Substitutions in an antibody Fv modelled against a PAAR domain-containing protein

The target was a PAAR domain-containing protein, or possibly one domain of it. Its site consisted almost entirely of loops, mixing aliphatic side chains, glycines with accessible backbone, and several charged residues. Every structure and outcome described here is a computational prediction, and none was measured in an assay.

Target sequence: MAGIARVNVDSAGGVITGALAPKVRVNGAPIAVVGATVAPHGQYQHAAPVMVQGSSKVRAGGLPVCRAGDEASCGHVASGSDTVSAA

Starting antibody Fv: VH: QVQLQQSGPRLVRPSQTLSLTCAISGDSITSSLSAWSWIRQSPSRGLEWLGRTILLKRPINDYAVSVKSRITVNPDTSRNQFTLQLNSVTPEDTALYYCARVAYLYRGGTAIREHYWGQGTLVTVSS VL: QSALTQPASVSGSPGQSITISCTGTSSNIGGYNDVNWYQQHPDKAPKVLLYEDDDRPSGVSSRFSGSKSGNTASLTISGLQAEDQADYHCSSLSDEEPQVFGGGTKLTVL

This is the structural model for those sequences.
């Protein structure tokens, strides 16, 4: 179990910005799923990162849900909710 | 315009491997976040999702429980295609096989999906 | 057995509205917001009419609408036309798999 990552709340080096499953919300914010854009926070792999890892079991919009510790393409890991978790 | 063109054998013997190819034209398999799927249809079971790959830097693969031990879905970025491999087939694998794409896009800040289906390939498994 | 239950057939006259149901469980339709609807004419691939319960792709007529209550999703076709005669399928995200299908519904016009 790890806290669910949220769009415009959680970060993986930069704030997670893309809401690909906008109808699903956690703590009032859209849920982060694989493919969600991450704000630029550097050069090279940090210039246009996306979430690339998520739950093998829990999905939203047909995409794996991102949790605290899941990776972005830049190598940073996401933060997540302290109150809502998924496996 | 994006098109999915299927190819592969129409007859496969029991115990062999069924291999089908889905070639993409009008777009790159890597150009946007997409789920690339195989779905089959038979009179007895209707539509049945088999598996998919979500192709980012690292593929994320999901397979149906009923075929998980026998199935592989592989992207081939150099040929702009993806394949189905289903091992150890039986006559119960006889079906019309489709490849399909769900593309996840943003338009004006709004999330949308675009859907594409191949033409279908009827595969018969028999001696 | 199909994971989702649809009526085997439905009929209506031109100009009428008809509804096709798709019933699942809390592990699929009731637990998620990702019901899809497909139209399939004979010898053709399915075409997506609706996704995410009620979102319509570009180019799909507004005569097709979706709704959901509890474990049951519904496709409504208003102003029924002859070309609407086809098979209709539903699918949903589920706990176990990204997509599970209903058994399909044959719509006969007139």
């Amino acid at each position: 179990m790890a806290g669910i990552a949220r769009v415009n709340v959680d970060s993986a080096g930069g704030v997670i910005t893309g809401a690909l499953a906008p109808k699903v919300r956690v703590n009032g914010a859209p849920i982060a799923v694989v493919g969600a854009t991450v704000a630029p926070h550097g050069q090279y792999q940090h210039a246009a990162p996306v979430m690339v890892q998520g739950s093998s079991k829990v999905r939203a919009g047909g995409l794996p849900v991102c949790r605290a510790g899941d990776e972005a393409s830049c190598g940073h890991v996401a933060s997540g909710s302290d109150t809502v978790s998924a496996a | 315009q994006v098109q999915l063109q299927q190819s592969g054998p129409r007859l496969v013997r029991p115990s062999q491997t069924l291999s089908l190819t889905c070639a993409i034209s009008g777009d790159s398999i890597t150009s946007s976040l997409s789920a690339w799927s195989w779905i089959r249809q038979s009179p007895s079971r209707g539509l049945e999702w088999l598996g998919r790959t979500i192709l980012l830097k690292r593929p994320i693969n999901d397979y149906a429980v009923s075929v998980k031990s026998r199935i592989t879905v592989n992207p081939d970025t150099s040929r702009n295609q993806f394949t189905l491999q289903l091992n150890s087939v039986t006559p119960e694998d006889t079906a019309l096989y489709y490849c399909a794409r769900v593309a996840y896009l943003y338009r004006g800040g709004t999330a949308i999906r675009e859907h594409y289906w191949g033409q279908g390939t009827l595969v018969t498994v028999s001696s | 057995q199909s994971a989702l239950t649809q009526p085997a057939s439905v009929s209506g006259s031109p100009g009428q509205s008809i509804t096709i149901s798709c019933t699942g469980t809390s592990s699929n339709i009731g637990g998620y917001n990702d019901v899809n609807w497909y139209q399939q004419h004979p010898d053709k691939a399915p075409k997506v009419l609706l996704y995410e319960d009620d979102d319509r792709p570009s180019g799909v007529s507004s005569r097709f609408s979706g709704s959901k209550s509890g474990n049951t999703a519904s496709l409504t076709i208003s102003g029924l036309q002859a070309e609407d005669q086809a098979d209709y399928h539903c699918s949903s995200l589920s706990d176990e798999e990204p997509q599970v299908f209903g058994g399909g519904t044959k719509l006969t016009v007139l």

Numbering runs sequentially along each chain and follows no antibody scheme. Initially, the heavy chain met the target around Leu20, Val34 and Leu63, the light chain faced target Lys23 and Arg59, and both reached target Gly61 and Gly62. Each trial was built on and compared with the reference, meaning the best design up to that point.

Trial 1, heavy-chain Y106S in CDR-H3, was predicted to bind worse. The tyrosine had lain across target Gly18, Ala19 and Leu20 and hydrogen bonded to the Ala19 backbone. The variant could not be placed reliably, but serine was probably too small to cover that stretch. The starting design remained the reference.

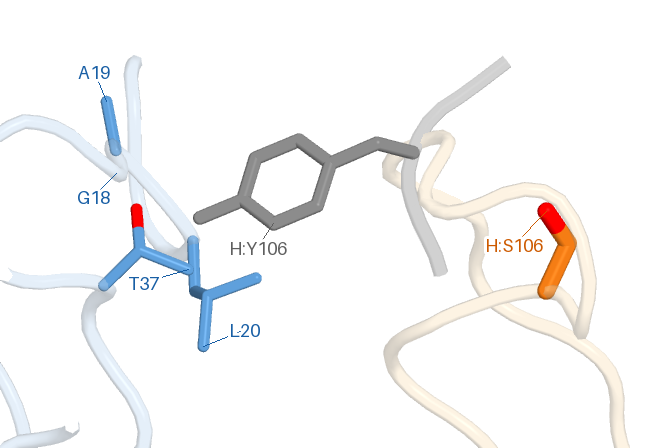
Heavy-chain Y106S, with the old side chain gray, the new one orange, and target Gly18, Ala19 and Leu20 blue. These views use one predicted model apiece and draw its polar contacts as dashes; the description keeps to bonds found in a majority of the models.

Trial 2 combined heavy-chain K57Y in CDR-H2 with light-chain E52M in CDR-L2, and predicted affinity decreased sharply. The lysine had only grazed target Ser73, whereas the glutamate had rested against target Lys23 and shared a backbone hydrogen bond with it. No dependable pose emerged. Removing an acid beside Lys23 was a plausible cause, though neither substitution was tested alone. Both were dropped.

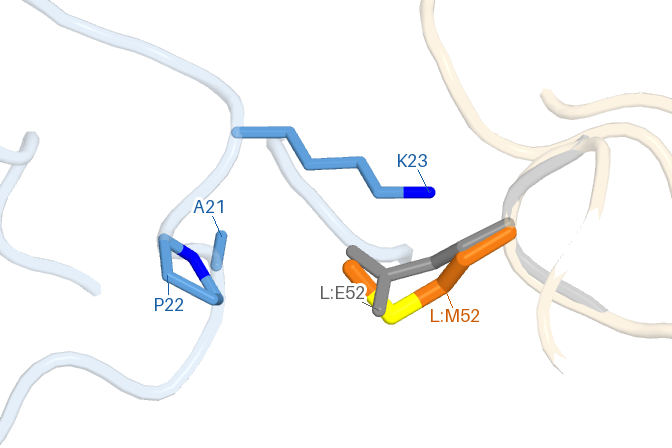
Light-chain E52M beside target Ala21, Pro22 and Lys23.

Trial 3, heavy-chain Y104T in CDR-H3 with light-chain D55G in CDR-L2, was much less likely to bind, by the model. The tyrosine had contacted target Leu63 and hydrogen bonded to the Gly61 backbone, while the aspartate had formed a salt bridge with target Lys23. Losing either could have mattered, and the variant's placement was too uncertain to separate them. Neither substitution was kept.

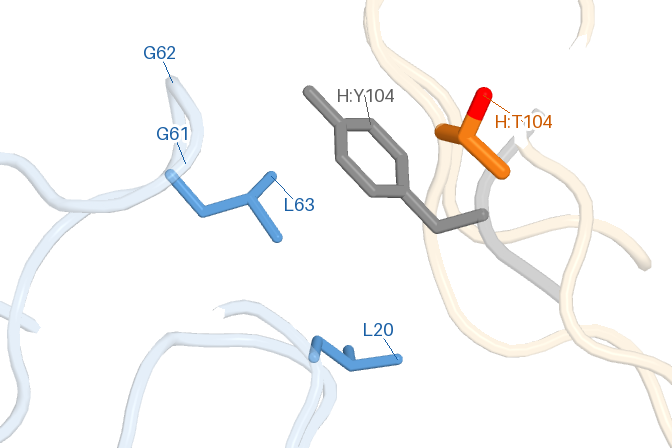
Heavy-chain Y104T with target Leu20, Gly61, Gly62 and Leu63.

Trial 4 introduced light-chain L93E in CDR-L3, and predicted affinity increased greatly. Leucine had sat against target Arg59 and Gly62. Glutamate stayed against Arg59 and added a salt bridge, suggesting that this spot favored a complementary charge. Light-chain Ser94 and Glu97 also gained backbone hydrogen bonds to Arg59, while heavy-chain Asp62 lost its salt bridge to it. This design became the reference.

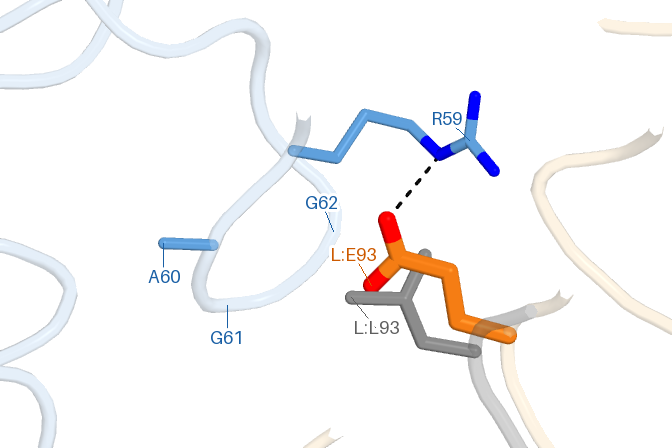
Light-chain L93E beside target Arg59 through Gly62.

Trial 5, heavy-chain Y104N, was predicted to be strongly deleterious and was discarded. The model gave no trustworthy pose, but this time the loss belonged to one substitution. Asparagine can form hydrogen bonds, yet it presumably lacked the reach and broad nonpolar face that tyrosine had offered target Leu63.

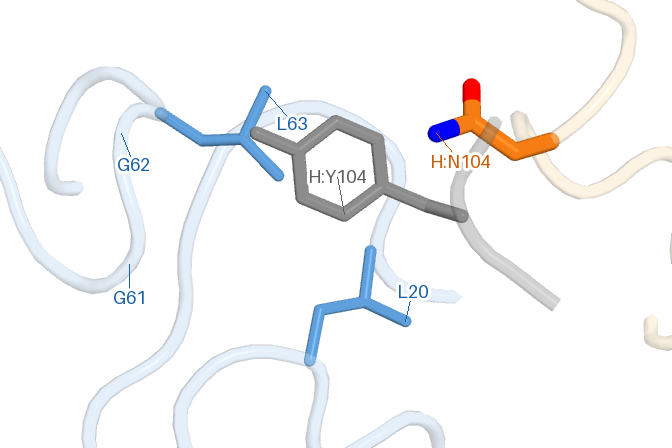
Heavy-chain Y104N near target Leu20, Gly61, Gly62 and Leu63.

Trial 6 paired heavy-chain Y104F with light-chain D95S in CDR-L3 and was predicted to be neutral. Phenylalanine kept the contact with target Leu63 but lost the hydrogen bond to Gly61. The serine, like the aspartate, only brushed target Lys57 and Arg59. This suggested that the ring mattered more than its hydroxyl, although one substitution could have masked the other. The reference was unchanged.

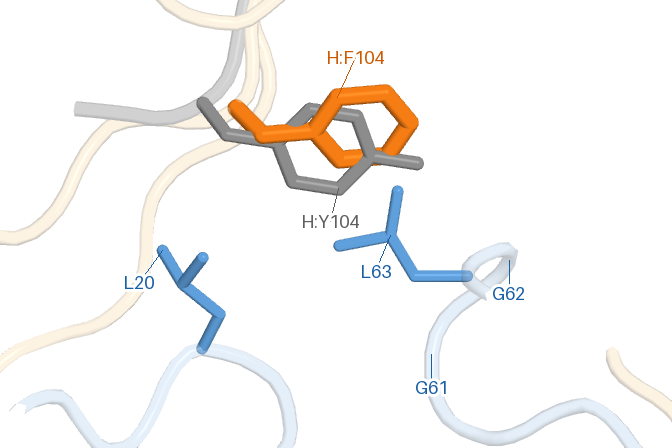
Heavy-chain Y104F with target Leu20, Gly61, Gly62 and Leu63.

Trial 7, light-chain D95S alone, was predicted to bind better and was carried forward. Aspartate had lightly touched target Lys57 and Arg59, and serine skimmed only Arg59, so the direct contacts did not explain the gain. Elsewhere, light-chain Asn33 and Asp34 picked up contacts with target Lys23 and Gly61, respectively. The result also hinted that Y104F had carried a cost in the previous trial.

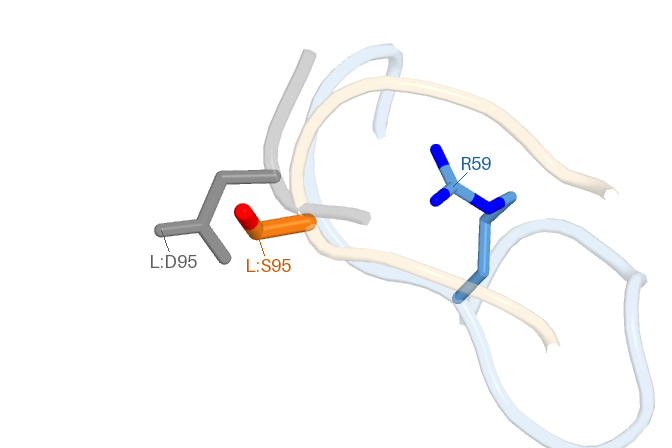
Light-chain D95S beside target Arg59.

Trial 8 combined light-chain E52K with light-chain S94T in CDR-L3, and the pair was predicted to bind far worse. The glutamate had lain against target Lys23, and the serine had made a backbone hydrogen bond to target Arg59. The new contacts could not be established. Repulsion between the introduced lysine and Lys23 seemed a reasonable explanation, and the variant was set aside.

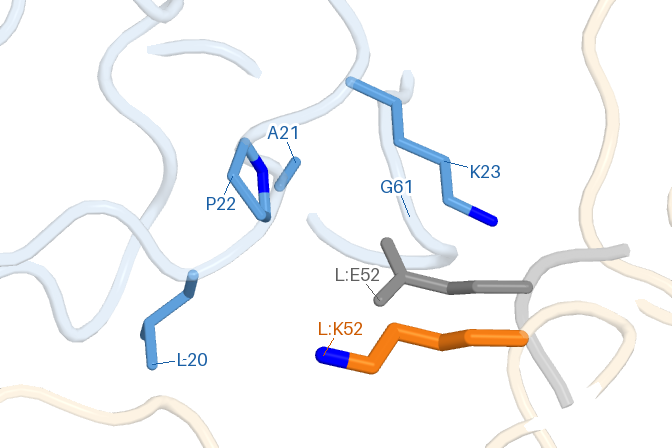
Light-chain E52K near target Leu20 through Lys23 and Gly61.

Trial 9, heavy-chain Y106L with light-chain S94T, was more likely to bind, by the model. Leucine covered target Gly18 and Leu20, as tyrosine had in the reference, and threonine preserved the backbone hydrogen bond to target Arg59. Heavy-chain Leu33 and Ile54 gained contacts with target Leu63 and Pro64, respectively, and heavy-chain Arg113 gained a hydrogen bond to the Leu20 backbone. Neither substitution could be credited alone, but tolerance of S94T here pointed toward E52K as the problem in trial 8. Both Y106L and S94T entered the reference.

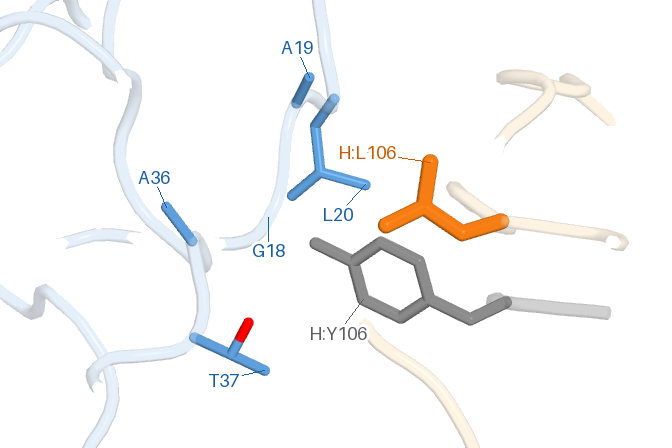
Heavy-chain Y106L beside target Gly18, Ala19 and Leu20.

Trial 10 made the reversion light-chain E93L, and predicted affinity decreased steeply. Leucine again lay against target Arg59 and Gly62 but could not supply the salt bridge. Heavy-chain Asp62 resumed its pairing with Arg59, apparently an inadequate replacement, and heavy-chain Arg58 lost its salt bridge to target Glu71. Glutamate was retained, now supported by substitutions in both directions.

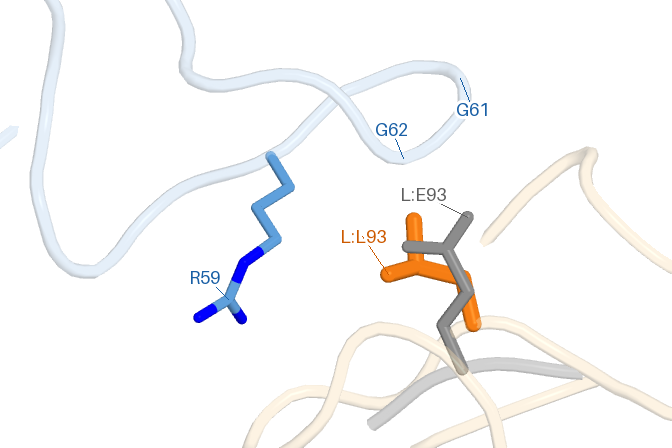
Light-chain E93L with target Arg59, Gly61 and Gly62.

Trial 11, the reversion light-chain S95D, was predicted to bind about as well as the reference. Serine had by then acquired a backbone hydrogen bond to target Arg59, whereas aspartate leaned on target Lys57. The earlier advantage of serine therefore seemed to depend on the surrounding sequence. Serine stayed.

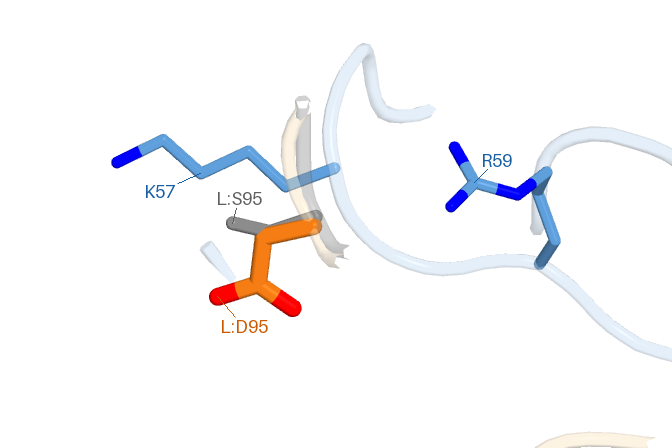
Light-chain S95D near target Lys57 and Arg59.

Trial 12, heavy-chain I54Y in CDR-H2, was predicted to be deleterious. Isoleucine had contacted target Pro64, while tyrosine spread over Gly62, Leu63 and Pro64 and hydrogen bonded to the Gly62 backbone. However, heavy-chain Arg52 lost its own bond to that backbone, and heavy-chain Leu33 left target Gly35. The larger ring may have made its contacts at its neighbors' expense, and it was not kept.

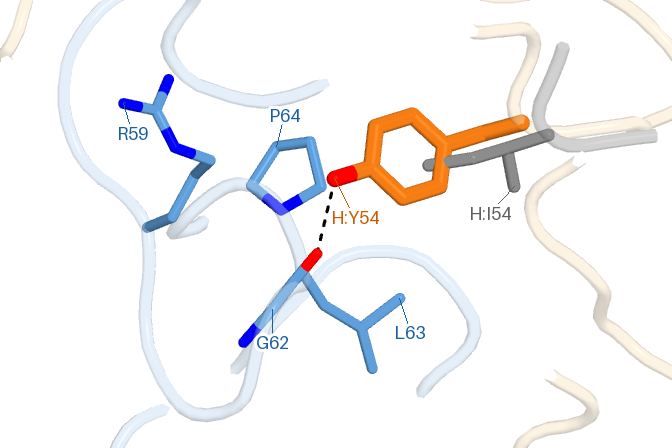
Heavy-chain I54Y with target Arg59, Gly62, Leu63 and Pro64.

Trial 13 introduced heavy-chain A111M in CDR-H3, and predicted affinity decreased. Alanine had touched target Pro22, and methionine reached Leu20 as well. Meanwhile, heavy-chain Arg113 lost its hydrogen bond to the Leu20 backbone, and heavy-chain Leu33 and Ile54 parted from target Leu63 and Pro64. The extra bulk possibly shifted how the heavy chain sat. Alanine remained.

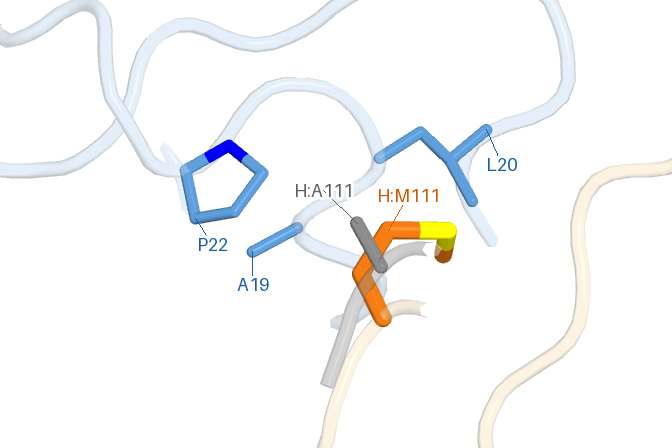
Heavy-chain A111M beside target Ala19, Leu20 and Pro22.

Trial 14, light-chain E97D in CDR-L3, left predicted affinity essentially unchanged. Both acids made only glancing contact with target Arg59, so shortening the side chain while keeping its charge probably altered little. The reference stood.

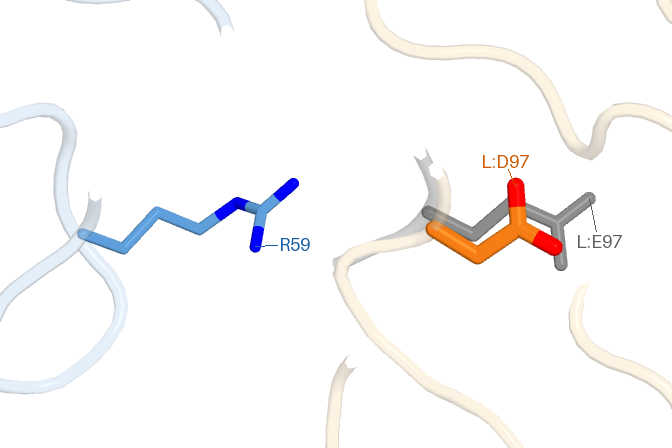
Light-chain E97D near target Arg59.

Trial 15, heavy-chain R113F in CDR-H3, was predicted to bind much worse and was rejected. Arginine had linked two target loops through hydrogen bonds to the backbones of Leu20 and Gly61. The variant had no reliable placement, but a phenylalanine side chain cannot donate such bonds, which likely explained the loss.

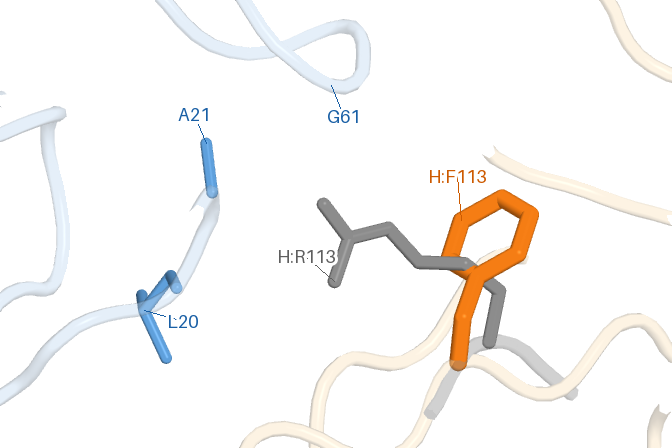
Heavy-chain R113F with target Leu20, Ala21 and Gly61.

The best design overall came from trial 9 and carried heavy-chain Y106L with light-chain L93E, S94T and D95S. It was predicted to bind far better than the start, and its interface was modelled with confidence.

Final antibody Fv: VH: QVQLQQSGPRLVRPSQTLSLTCAISGDSITSSLSAWSWIRQSPSRGLEWLGRTILLKRPINDYAVSVKSRITVNPDTSRNQFTLQLNSVTPEDTALYYCARVAYLLRGGTAIREHYWGQGTLVTVSS VL: QSALTQPASVSGSPGQSITISCTGTSSNIGGYNDVNWYQQHPDKAPKVLLYEDDDRPSGVSSRFSGSKSGNTASLTISGLQAEDQADYHCSSETSEEPQVFGGGTKLTVL

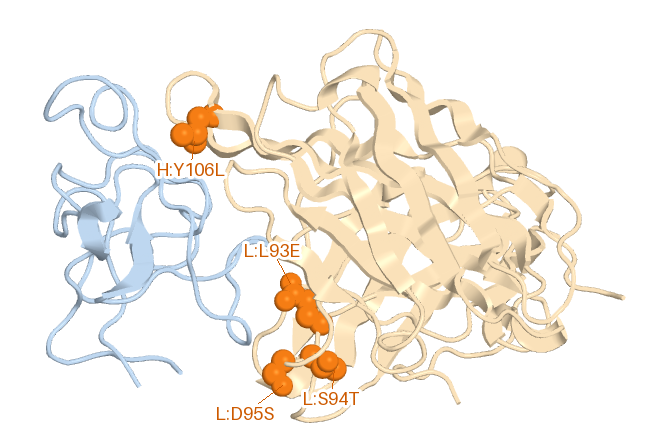
The whole final complex, with the target pale blue, the binder pale orange, and side chains that differ from the start as orange spheres.

Taken together, the predictions favored light-chain acids facing the target's basic residues. The clearest case was light-chain Glu93 opposite target Arg59, with light-chain Thr94 and Ser95 adding backbone hydrogen bonds. Light-chain Glu52, Asp54 and Asp55 formed salt bridges with target Lys23. Variants that removed an acid from this cluster fared much worse in the model, though each carried a second substitution.

On the heavy chain, the predictions favored an aromatic ring at 104 against target Leu63, a sizeable hydrophobic side chain at 106 over target Gly18 and Leu20, and arginine at 113 to bond with the target backbone. They argued against small polar residues at 104 or 106, phenylalanine at 113, and added bulk at 54 or 111, where larger side chains touched more of the target yet lowered predicted affinity.